Researcher: A tryptophan, set between a tyrosine and a cysteine, stands out in a loop of our site on a UBC core domain-containing protein from Coemansia.

The target sequence is MAAALRTKRLLRELRQLKKTPSAHIALDATDSIDRWTVRLRGVKGTLYADEEFTLAFDFPATYPHEAPTVVFVGAVPVHPHIYSNGHICLSILYKYWCPVLTVDAICQSVLSMLSSCEKKSEPHH

The starting minibinder, with three helices and 64 residues, is MKKKLKKKFRKLFRKVSRKLRKKYGGSKEIKSFINFYKEIKKFRNKYGIIFLLKAFSSILEKLE

The predicted pose of the binder on its target:
């Protein structure tokens, strides 16, 4: 029962991503229902203009009650909230996860974080 | 940055909050959403605000 509800939710989100055109967010691959890659393109006028990045989503068995694992793979943006190993310091991905959050909302939130950056730097401990 | 977009963002936050409270009835989900808002609103500069609007509109559509 829980696995069927998870699958229905993921298929709905997948359909939404495929039907909503975006210059900045594109579904790249679905290796399985459990793992997606999404390309993000930086916004003109920002520090990330014309840069492309790939986010990997890994969905736990309890999704959407628990957050997906969301990390940058390949090229990682230099940003105060993004570690060089691709991990993202945003509380919505763990402490403040809310089941209403979707892959699309996460991608939009990451783009807002990148687009608001005024200085590229590594995270501080 | 346009005051209009920041006002629209606040209105979207309030609308989503009302729907979450109605749908879930409990305070856990709304508290998490409030903390999400508090964290993400710092990204509402002239370039970031549009993506925040898109994120909250996407969430609202799912709730409707």
């Amino acid at each position: 029962m829980a696995a069927a509800l998870r699958t229905k939710r993921l298929l709905r989100e997948l359909r939404q991503l495929k039907k909503t055109p975006s210059a900045h967010i594109a579904l790249d691959a679905t290796d399985s229902i459990d793992r997606w890659t999404v390309r993000l393109r930086g916004v003109k006028g920002t520090l990330y203009a014309d840069e492309e990045f790939t986010l990997a989503f890994d969905f736990p068995a309890t999704y959407p009650h628990e957050a997906p694992t969301v990390v940058f793979v390949g090229a990682v943006p230099v940003h105060p909230h993004i570690y060089s190993n691709g991990h993202i310091c945003l509380s919505i991905l763990y402490k403040y996860w809310c089941p209403v959050l979707t892959v699309d909302a996460i991608c939009q939130s990451v783009l807002s974080m990148l687009s608001s950056c005024e200085k590229k730097s590594e995270p501080h401990h | 940055m346009k005051k209009k977009l920041k006002k629209k963002f606040r209105k979207l936050f309030r609308k989503v909050s009302r729907k979450l409270r109605k749908k879930y009835g409990g305070s856990k989900e709304i508290k998490s959403f409030i903390n999400f808002y508090k964290e993400i609103k710092k990204f509402r500069n002239k370039y970031g605000i549009i993506f925040l609007l898109k994120a909250f509109s996407s969430i609202l559509e799912k709730l409707e």

Modeller: The structures are computed, so every effect on binding is a prediction, not a measurement. Mutations are always in the binder, and the partners they touch are the target's. Each mutant is built on and compared with the baseline, the best design so far.

Researcher: Take F43Q/Y47H/K62R. Loop residue Phe43 rests on target Leu90, Ser112, Met113 and Ser116. In helix 3, Tyr47 meets Gly45, Thr46 and Ser115, and Lys62 lies against Arg9 and Thr102. Does this outperform the starting design?

Modeller: No, it is predicted to do far worse. Its placement is too uncertain to read contacts from. Losing two aromatic rings while keeping a positive charge near Arg9 may be the trouble.

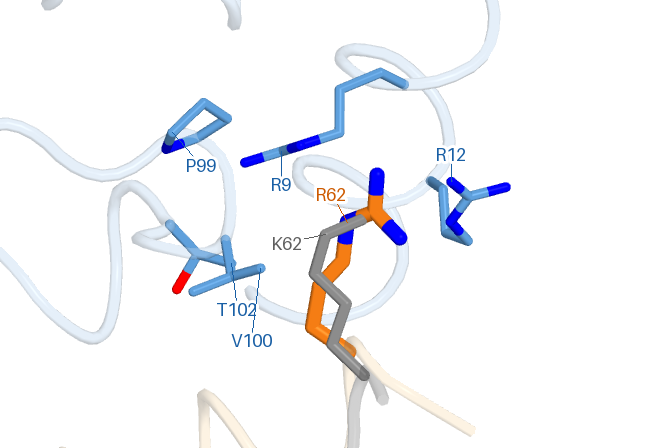
K62R with target Arg9, Arg12 and Thr102, showing the old side chain in gray, the new in orange and the target's residues in blue. Only one of the repeated predictions is pictured each time, with dashes for its possible hydrogen bonds; only those that persist from model to model count as bonds in the text.

Researcher: In helix 2, Glu29 grazes target Cys98, and Ser32 grazes Tyr96 through Cys98. Phe56 in helix 3 has no steady partner. Does E29I/S32N/F56Y hurt?

Modeller: Yes, predicted binding suffers. Asn32 gains a hydrogen bond to the Trp97 backbone, Ile29 only skims the loop, and Tyr56 stays off the target. Those contacts don't explain the loss.

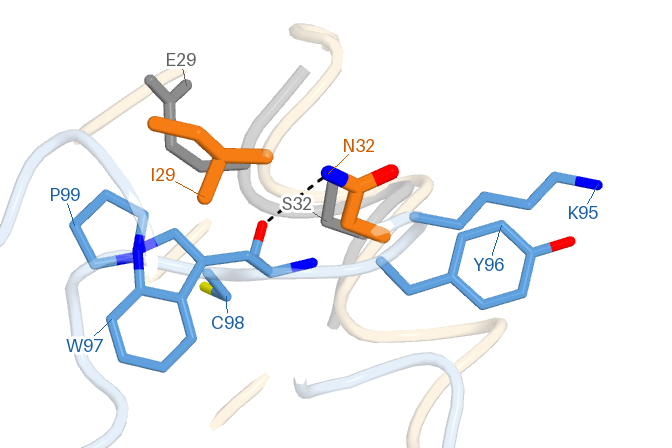
S32N and E29I beside target Tyr96, Trp97, Cys98 and Pro99.

Researcher: Is binding worse or better with K11R/N45S/K62F? Lys11 in helix 1 has no regular partner, loop residue Asn45 touches target Ser116, and Lys62 sits by Arg9.

Modeller: Better in the prediction, so this becomes the baseline. Phe62 spreads across Arg9, Arg12, Glu13 and Thr102, Ser45 hydrogen-bonds to Ser116, and Arg11 stays clear. The ring plausibly removes a charge repulsion while covering the arginines' long side chains, though no mutation is tested alone.

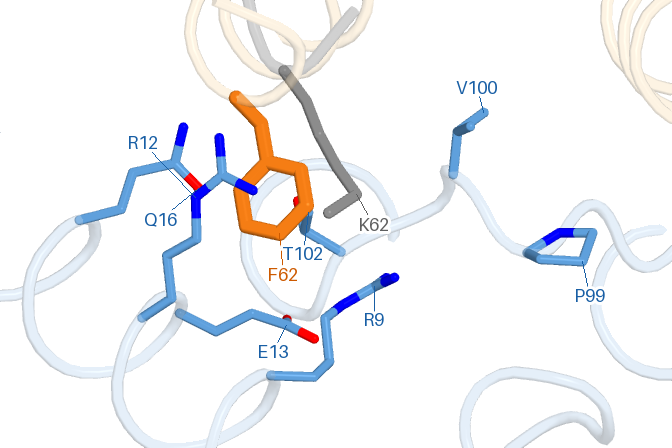
K62F with target Arg9, Arg12, Glu13 and Thr102.

Researcher: Can S32N/Y47K/F51Y out-bind that? Ser32 now touches target Cys98, Tyr47 meets Gly45 and Thr46, and Phe51 in helix 3 covers His24, Val43, Gln108, Leu111 and Ser112.

Modeller: It can, in the model, and all three carry forward. Asn32 lies against Tyr96 and Trp97 and bonds to the latter's backbone. Lys47 adds Ser115, while Tyr51 keeps the ring's partners except Gln108. Asparagine's longer reach may help, but S32N also appears in a losing mutant, so context matters.

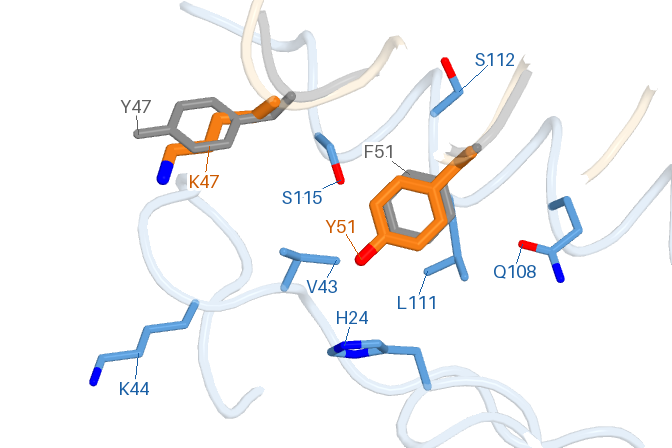
F51Y and Y47K with target His24, Val43, Leu111, Ser112 and Ser115.

Researcher: Is it fair to say F33V/K42R/F43Y beats the baseline? In helix 2, Phe33 touches target Val100 and Lys42 brushes His81. Phe43 contacts His81, Ser112, Met113 and Ser116.

Modeller: No, its predicted binding is far worse. Val33 shifts to Cys98 and Leu101, and Arg42 just grazes Ser116. Tyr43 keeps only Ser112 and Met113, losing the backbone hydrogen bonds at that position. The added hydroxyl may fit poorly there.

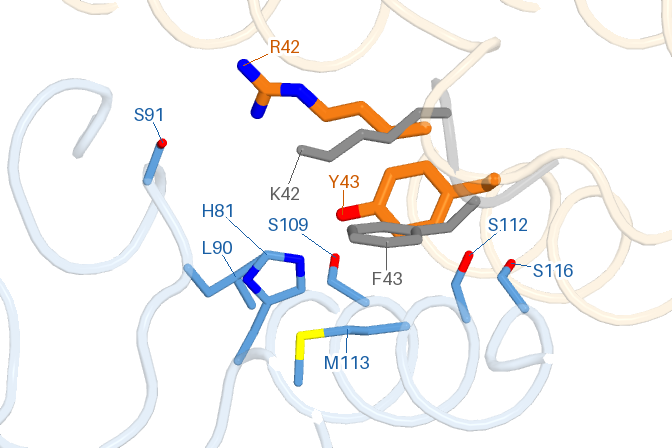
F43Y and K42R near target His81, Ser112, Met113 and Ser116.

Researcher: F33M/F43N/S45H replaces the same two rings, along with the serine bonded to target Ser116. Before I order it, does it hurt?

Modeller: No, it is computed to be essentially neutral, and the baseline stays. Met33 touches Cys98. Asn43 gives up the ring's packing but hydrogen-bonds to Ser116, while His45 bonds to Glu118 and the Ser116 backbone. Those polar links may compensate.

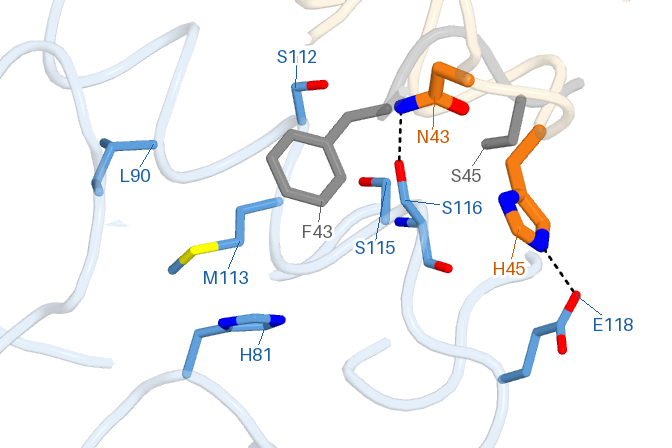
F43N and S45H with target Met113, Ser116 and Glu118.

Researcher: Which way does K47S/L52F/F62Y go? Along helix 3, Lys47 meets target Gly45, Thr46 and Ser115, Leu52 rests on Ser112, and Phe62 spans Arg9, Arg12, Glu13, Gln16 and Thr102.

Modeller: Far worse, the prediction says. Ser47 and Phe52 scarcely reach the target. Tyr62 gains a hydrogen bond to Arg9 but leaves Glu13 and Gln16. Packing thins at all three positions, which may outweigh that bond.

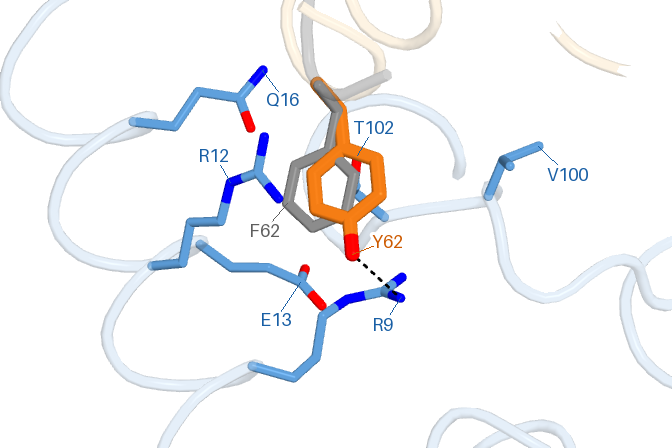
F62Y with target Arg9, Arg12, Glu13 and Gln16.

Researcher: Could E39I/K42T/F62N bind more tightly? Glu39 in helix 2 touches target Leu90 and hydrogen-bonds to Ser91, Lys42 brushes His81, and Phe62 covers the arginine patch.

Modeller: No, it is expected to fall short. Ile39 moves to Ile92 and Tyr96, and Thr42 finds no steady partner. Asn62 bonds to Arg12 but packs only on Thr102. Losing the Ser91 bonds and the broad ring could both matter.

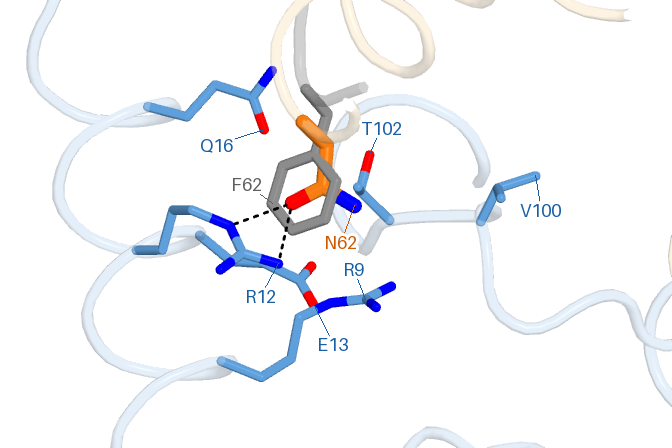
F62N with target Arg9, Arg12 and Thr102.

Researcher: Does F43Y/S45E/A55V outperform the baseline? Phe43 sits by target Met113, Ser45 bonds to Ser116, and Ala55 in helix 3 touches Ala105.

Modeller: No, it underperforms badly in the model. Tyr43 again loses the backbone bonds, Glu45 has no lasting contact, and Val55 moves to Gln108. The loop seems to lose its polar anchoring.

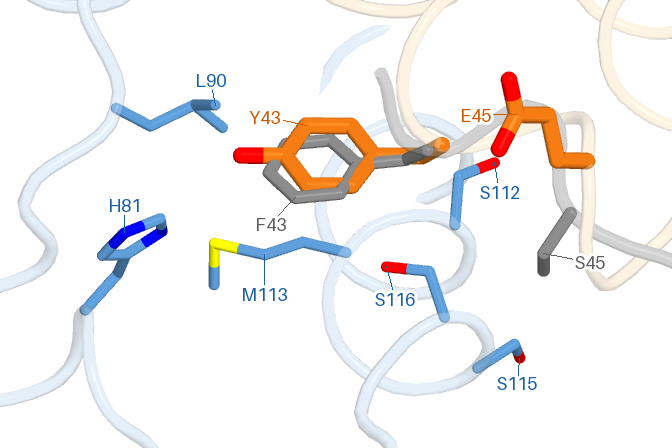
F43Y and S45E near target Ser112, Met113 and Ser116.

Researcher: Is there a cost to Y24F/N35I/F43V? Tyr24 in helix 1 skims target Pro99, Asn35 in helix 2 skims Tyr96, and Phe43 has its place by Met113.

Modeller: Yes, a large predicted cost. Phe24 and Ile35 settle onto Pro99 and Tyr96, but Val43 only grazes Ser116. Valine probably offers neither the ring's reach nor a polar substitute.

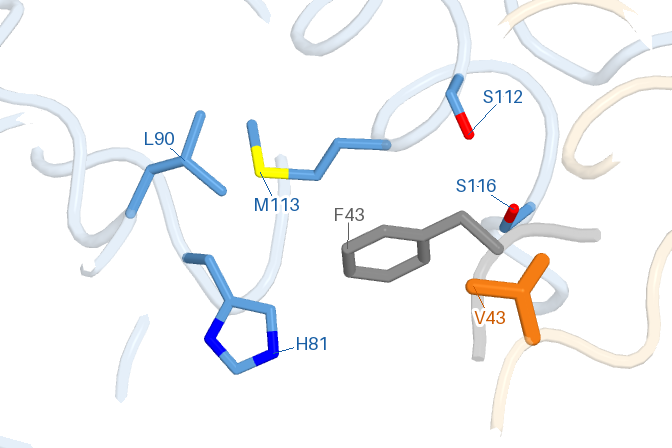
F43V near target His81, Met113 and Ser116.

Researcher: Worse or better with N32D/F43N/Y51F? Asn32 bonds to the backbone of target Trp97, Phe43 lies on Met113, and Tyr51 covers His24, Val43, Leu111 and Ser112.

Modeller: Much worse, as modelled. Asp32 touches only Cys98, Asn43 bonds to Ser112 and Ser116, and Phe51 adds Gln108. Aspartate lacks the amide's hydrogen-bond donor, and this time Asn43 has no His45 beside it. Either may contribute.

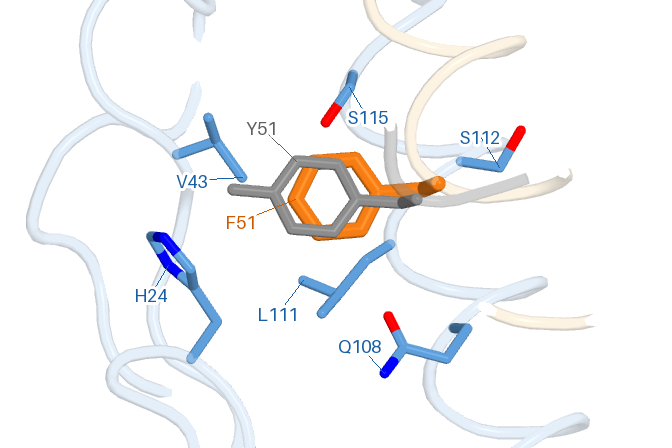
Y51F with target His24, Val43, Gln108 and Leu111.

Researcher: Can L20M/E29Q/G48Y overtake the baseline? Leu20 in helix 1 touches target Val100, Glu29 touches Pro99, and Gly48 in helix 3 bonds through its backbone to Ser112.

Modeller: No, it is predicted to fall far short. Met20 adds Cys98 and Gln29 keeps Pro99. Tyr48 reaches Val43, Gly45, Thr46 and Ser115, but the Ser112 bond goes, as does binder Phe43's packing on that serine. Glycine may permit a close approach that a ring prevents.

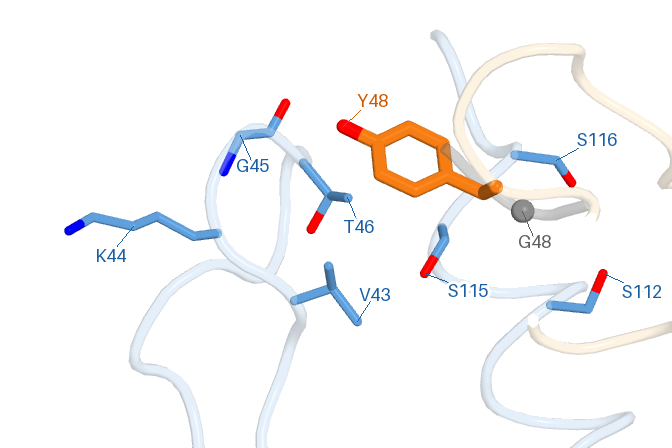
G48Y with target Val43, Gly45, Thr46, Ser112 and Ser115.

Researcher: Would it be correct to rank E29I/N35H/L52S above the baseline? Glu29 lies on target Pro99, Asn35 skims Tyr96, and Leu52 rests on Ser112.

Modeller: Correct, it is predicted to bind better and becomes the baseline. Ile29 keeps Pro99, His35 packs against Tyr96, and Ser52 hydrogen-bonds to Ser112. Binder Ser45 also gains bonds to Ser115 and Ser116. A small polar partner may suit Ser112, though the credit is shared, and E29I also appears in an earlier losing mutant.

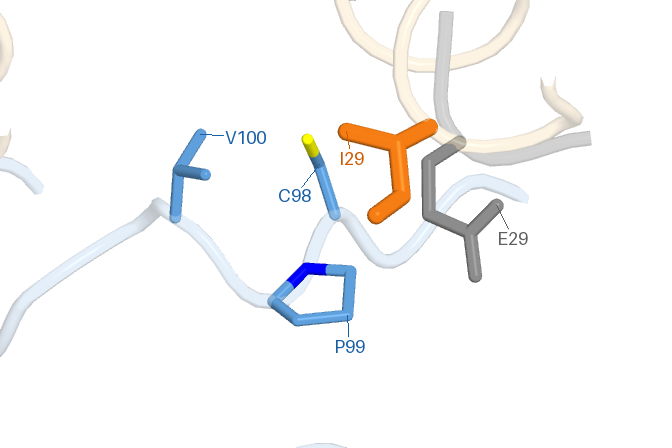
E29I beside target Cys98, Pro99 and Val100.

Researcher: Does K47T/Y51F/E61K do any harm? Lys47 now touches target Val43 and Thr46 and bonds to the Lys44 backbone. Tyr51 covers Val43, Leu111 and Ser112, and Glu61 in helix 3 grazes Gln16 and Thr20.

Modeller: No, the prediction is about level, so the baseline holds. Thr47 trades the Lys44 bond for contact with Ser115, Phe51 adds His24 and Gln108, and Lys61 remains peripheral. The hydroxyl at position 51 appears dispensable.

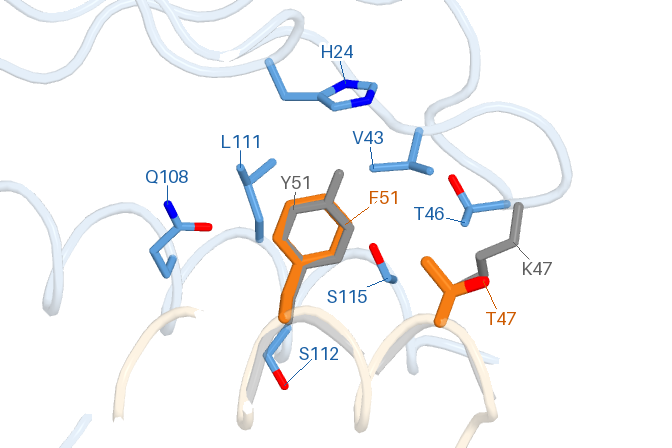
Y51F and K47T with target His24, Val43, Thr46 and Leu111.

Researcher: Does binding rise or fall with I40M/K47A/A55L? Ile40 in helix 2 touches target Ser109, Lys47 holds the loop around Lys44, and Ala55 meets Ala105 and Gln108.

Modeller: It is expected to fall. Met40 keeps Ser109, Ala47 makes only faint contact, and Leu55 shifts to Gln108 and Ser109. Position 47 may need more reach, and like valine, leucine at 55 leaves Ala105, suggesting little room there.

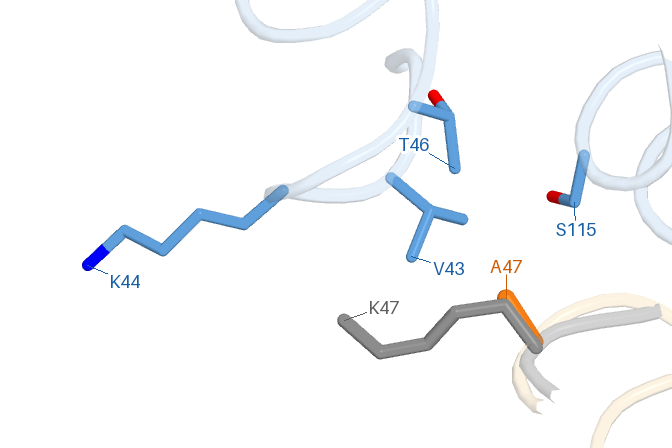
K47A near target Val43, Lys44 and Thr46.

Researcher: Can I29M/S45D/L63F beat the baseline? Ile29 touches target Pro99, Ser45 bonds to Ser115 and Ser116, and Leu63, at the end of helix 3, touches Val100.

Modeller: No, it trails far behind in the prediction. Met29 adds Cys98 and Phe63 keeps Val100, but Asp45 loses all steady contact. Glutamate does the same there, so negative charge looks unsuitable, perhaps because target Glu118 is nearby.

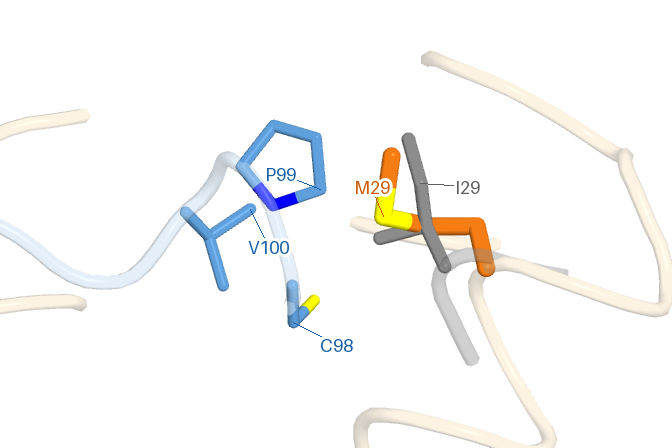
I29M beside target Cys98, Pro99 and Val100.

Researcher: Is F33M/Y51L/S52H stronger than the baseline? Phe33 now grazes target Cys98, Tyr51 covers Val43, Leu111 and Ser112, and Ser52 bonds to Ser112.

Modeller: No, it is predicted to be far weaker. Met33 packs on Cys98 and His52 still bonds to Ser112, but Leu51 loses Val43. Position 51 may need a ring, and histidine, like phenylalanine, may be too bulky at 52.

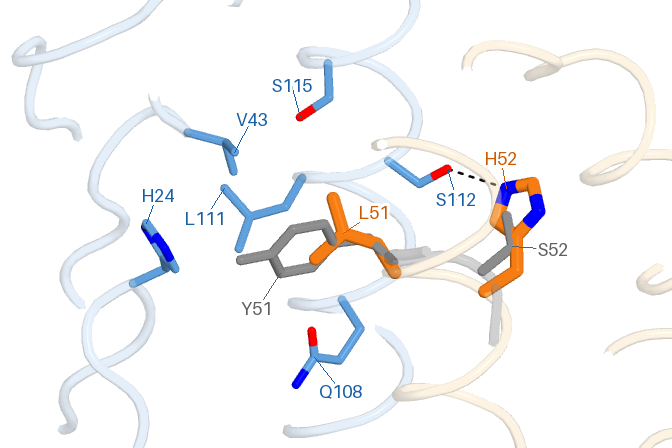
Y51L and S52H with target Val43, Leu111 and Ser112.

Researcher: Which design comes out best, and what does this target want?

Modeller: The best carries K11R/E29I/S32N/N35H/N45S/Y47K/F51Y/L52S/K62F. It has a confidently modelled interface and is predicted to bind far better than the start.

Its sequence is MKKKLKKKFRRLFRKVSRKLRKKYGGSKIIKNFIHFYKEIKKFRSKKGIIYSLKAFSSILEFLE

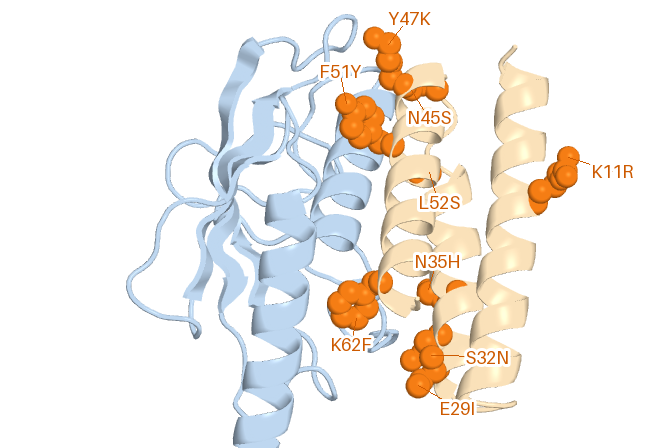
The whole final complex, with the target pale blue, the binder pale orange and side chains that differ from the start as orange spheres.

Modeller: Since mutations come in groups, individual preferences are inferences. The predictions favor three binder rings: Phe43 against target Leu90 and Met113, Tyr51 or Phe51 over Val43 and Leu111, and Phe62 across Arg9 and Arg12. Binder Leu20, Phe36, Ile59 and Leu63 supply further nonpolar packing on target Ile92, Val100, Leu101 and Ala105.

They also favor well-placed hydrogen bonds, from binder Asn32 to the Trp97 backbone, Glu39 to Ser91, Ser45 to Ser115 and Ser116, and Ser52 to Ser112. Binder positions 48, 52 and 55 seem best kept small, while 47 accepts lysine or threonine.

The choices to avoid, on these predictions, are acids at binder positions 32 and 45, positive charge at 62, bulk facing target Ser112 or Ala105, and replacing Phe43, a change tolerated only in the mutant that pairs Asn43 with His45.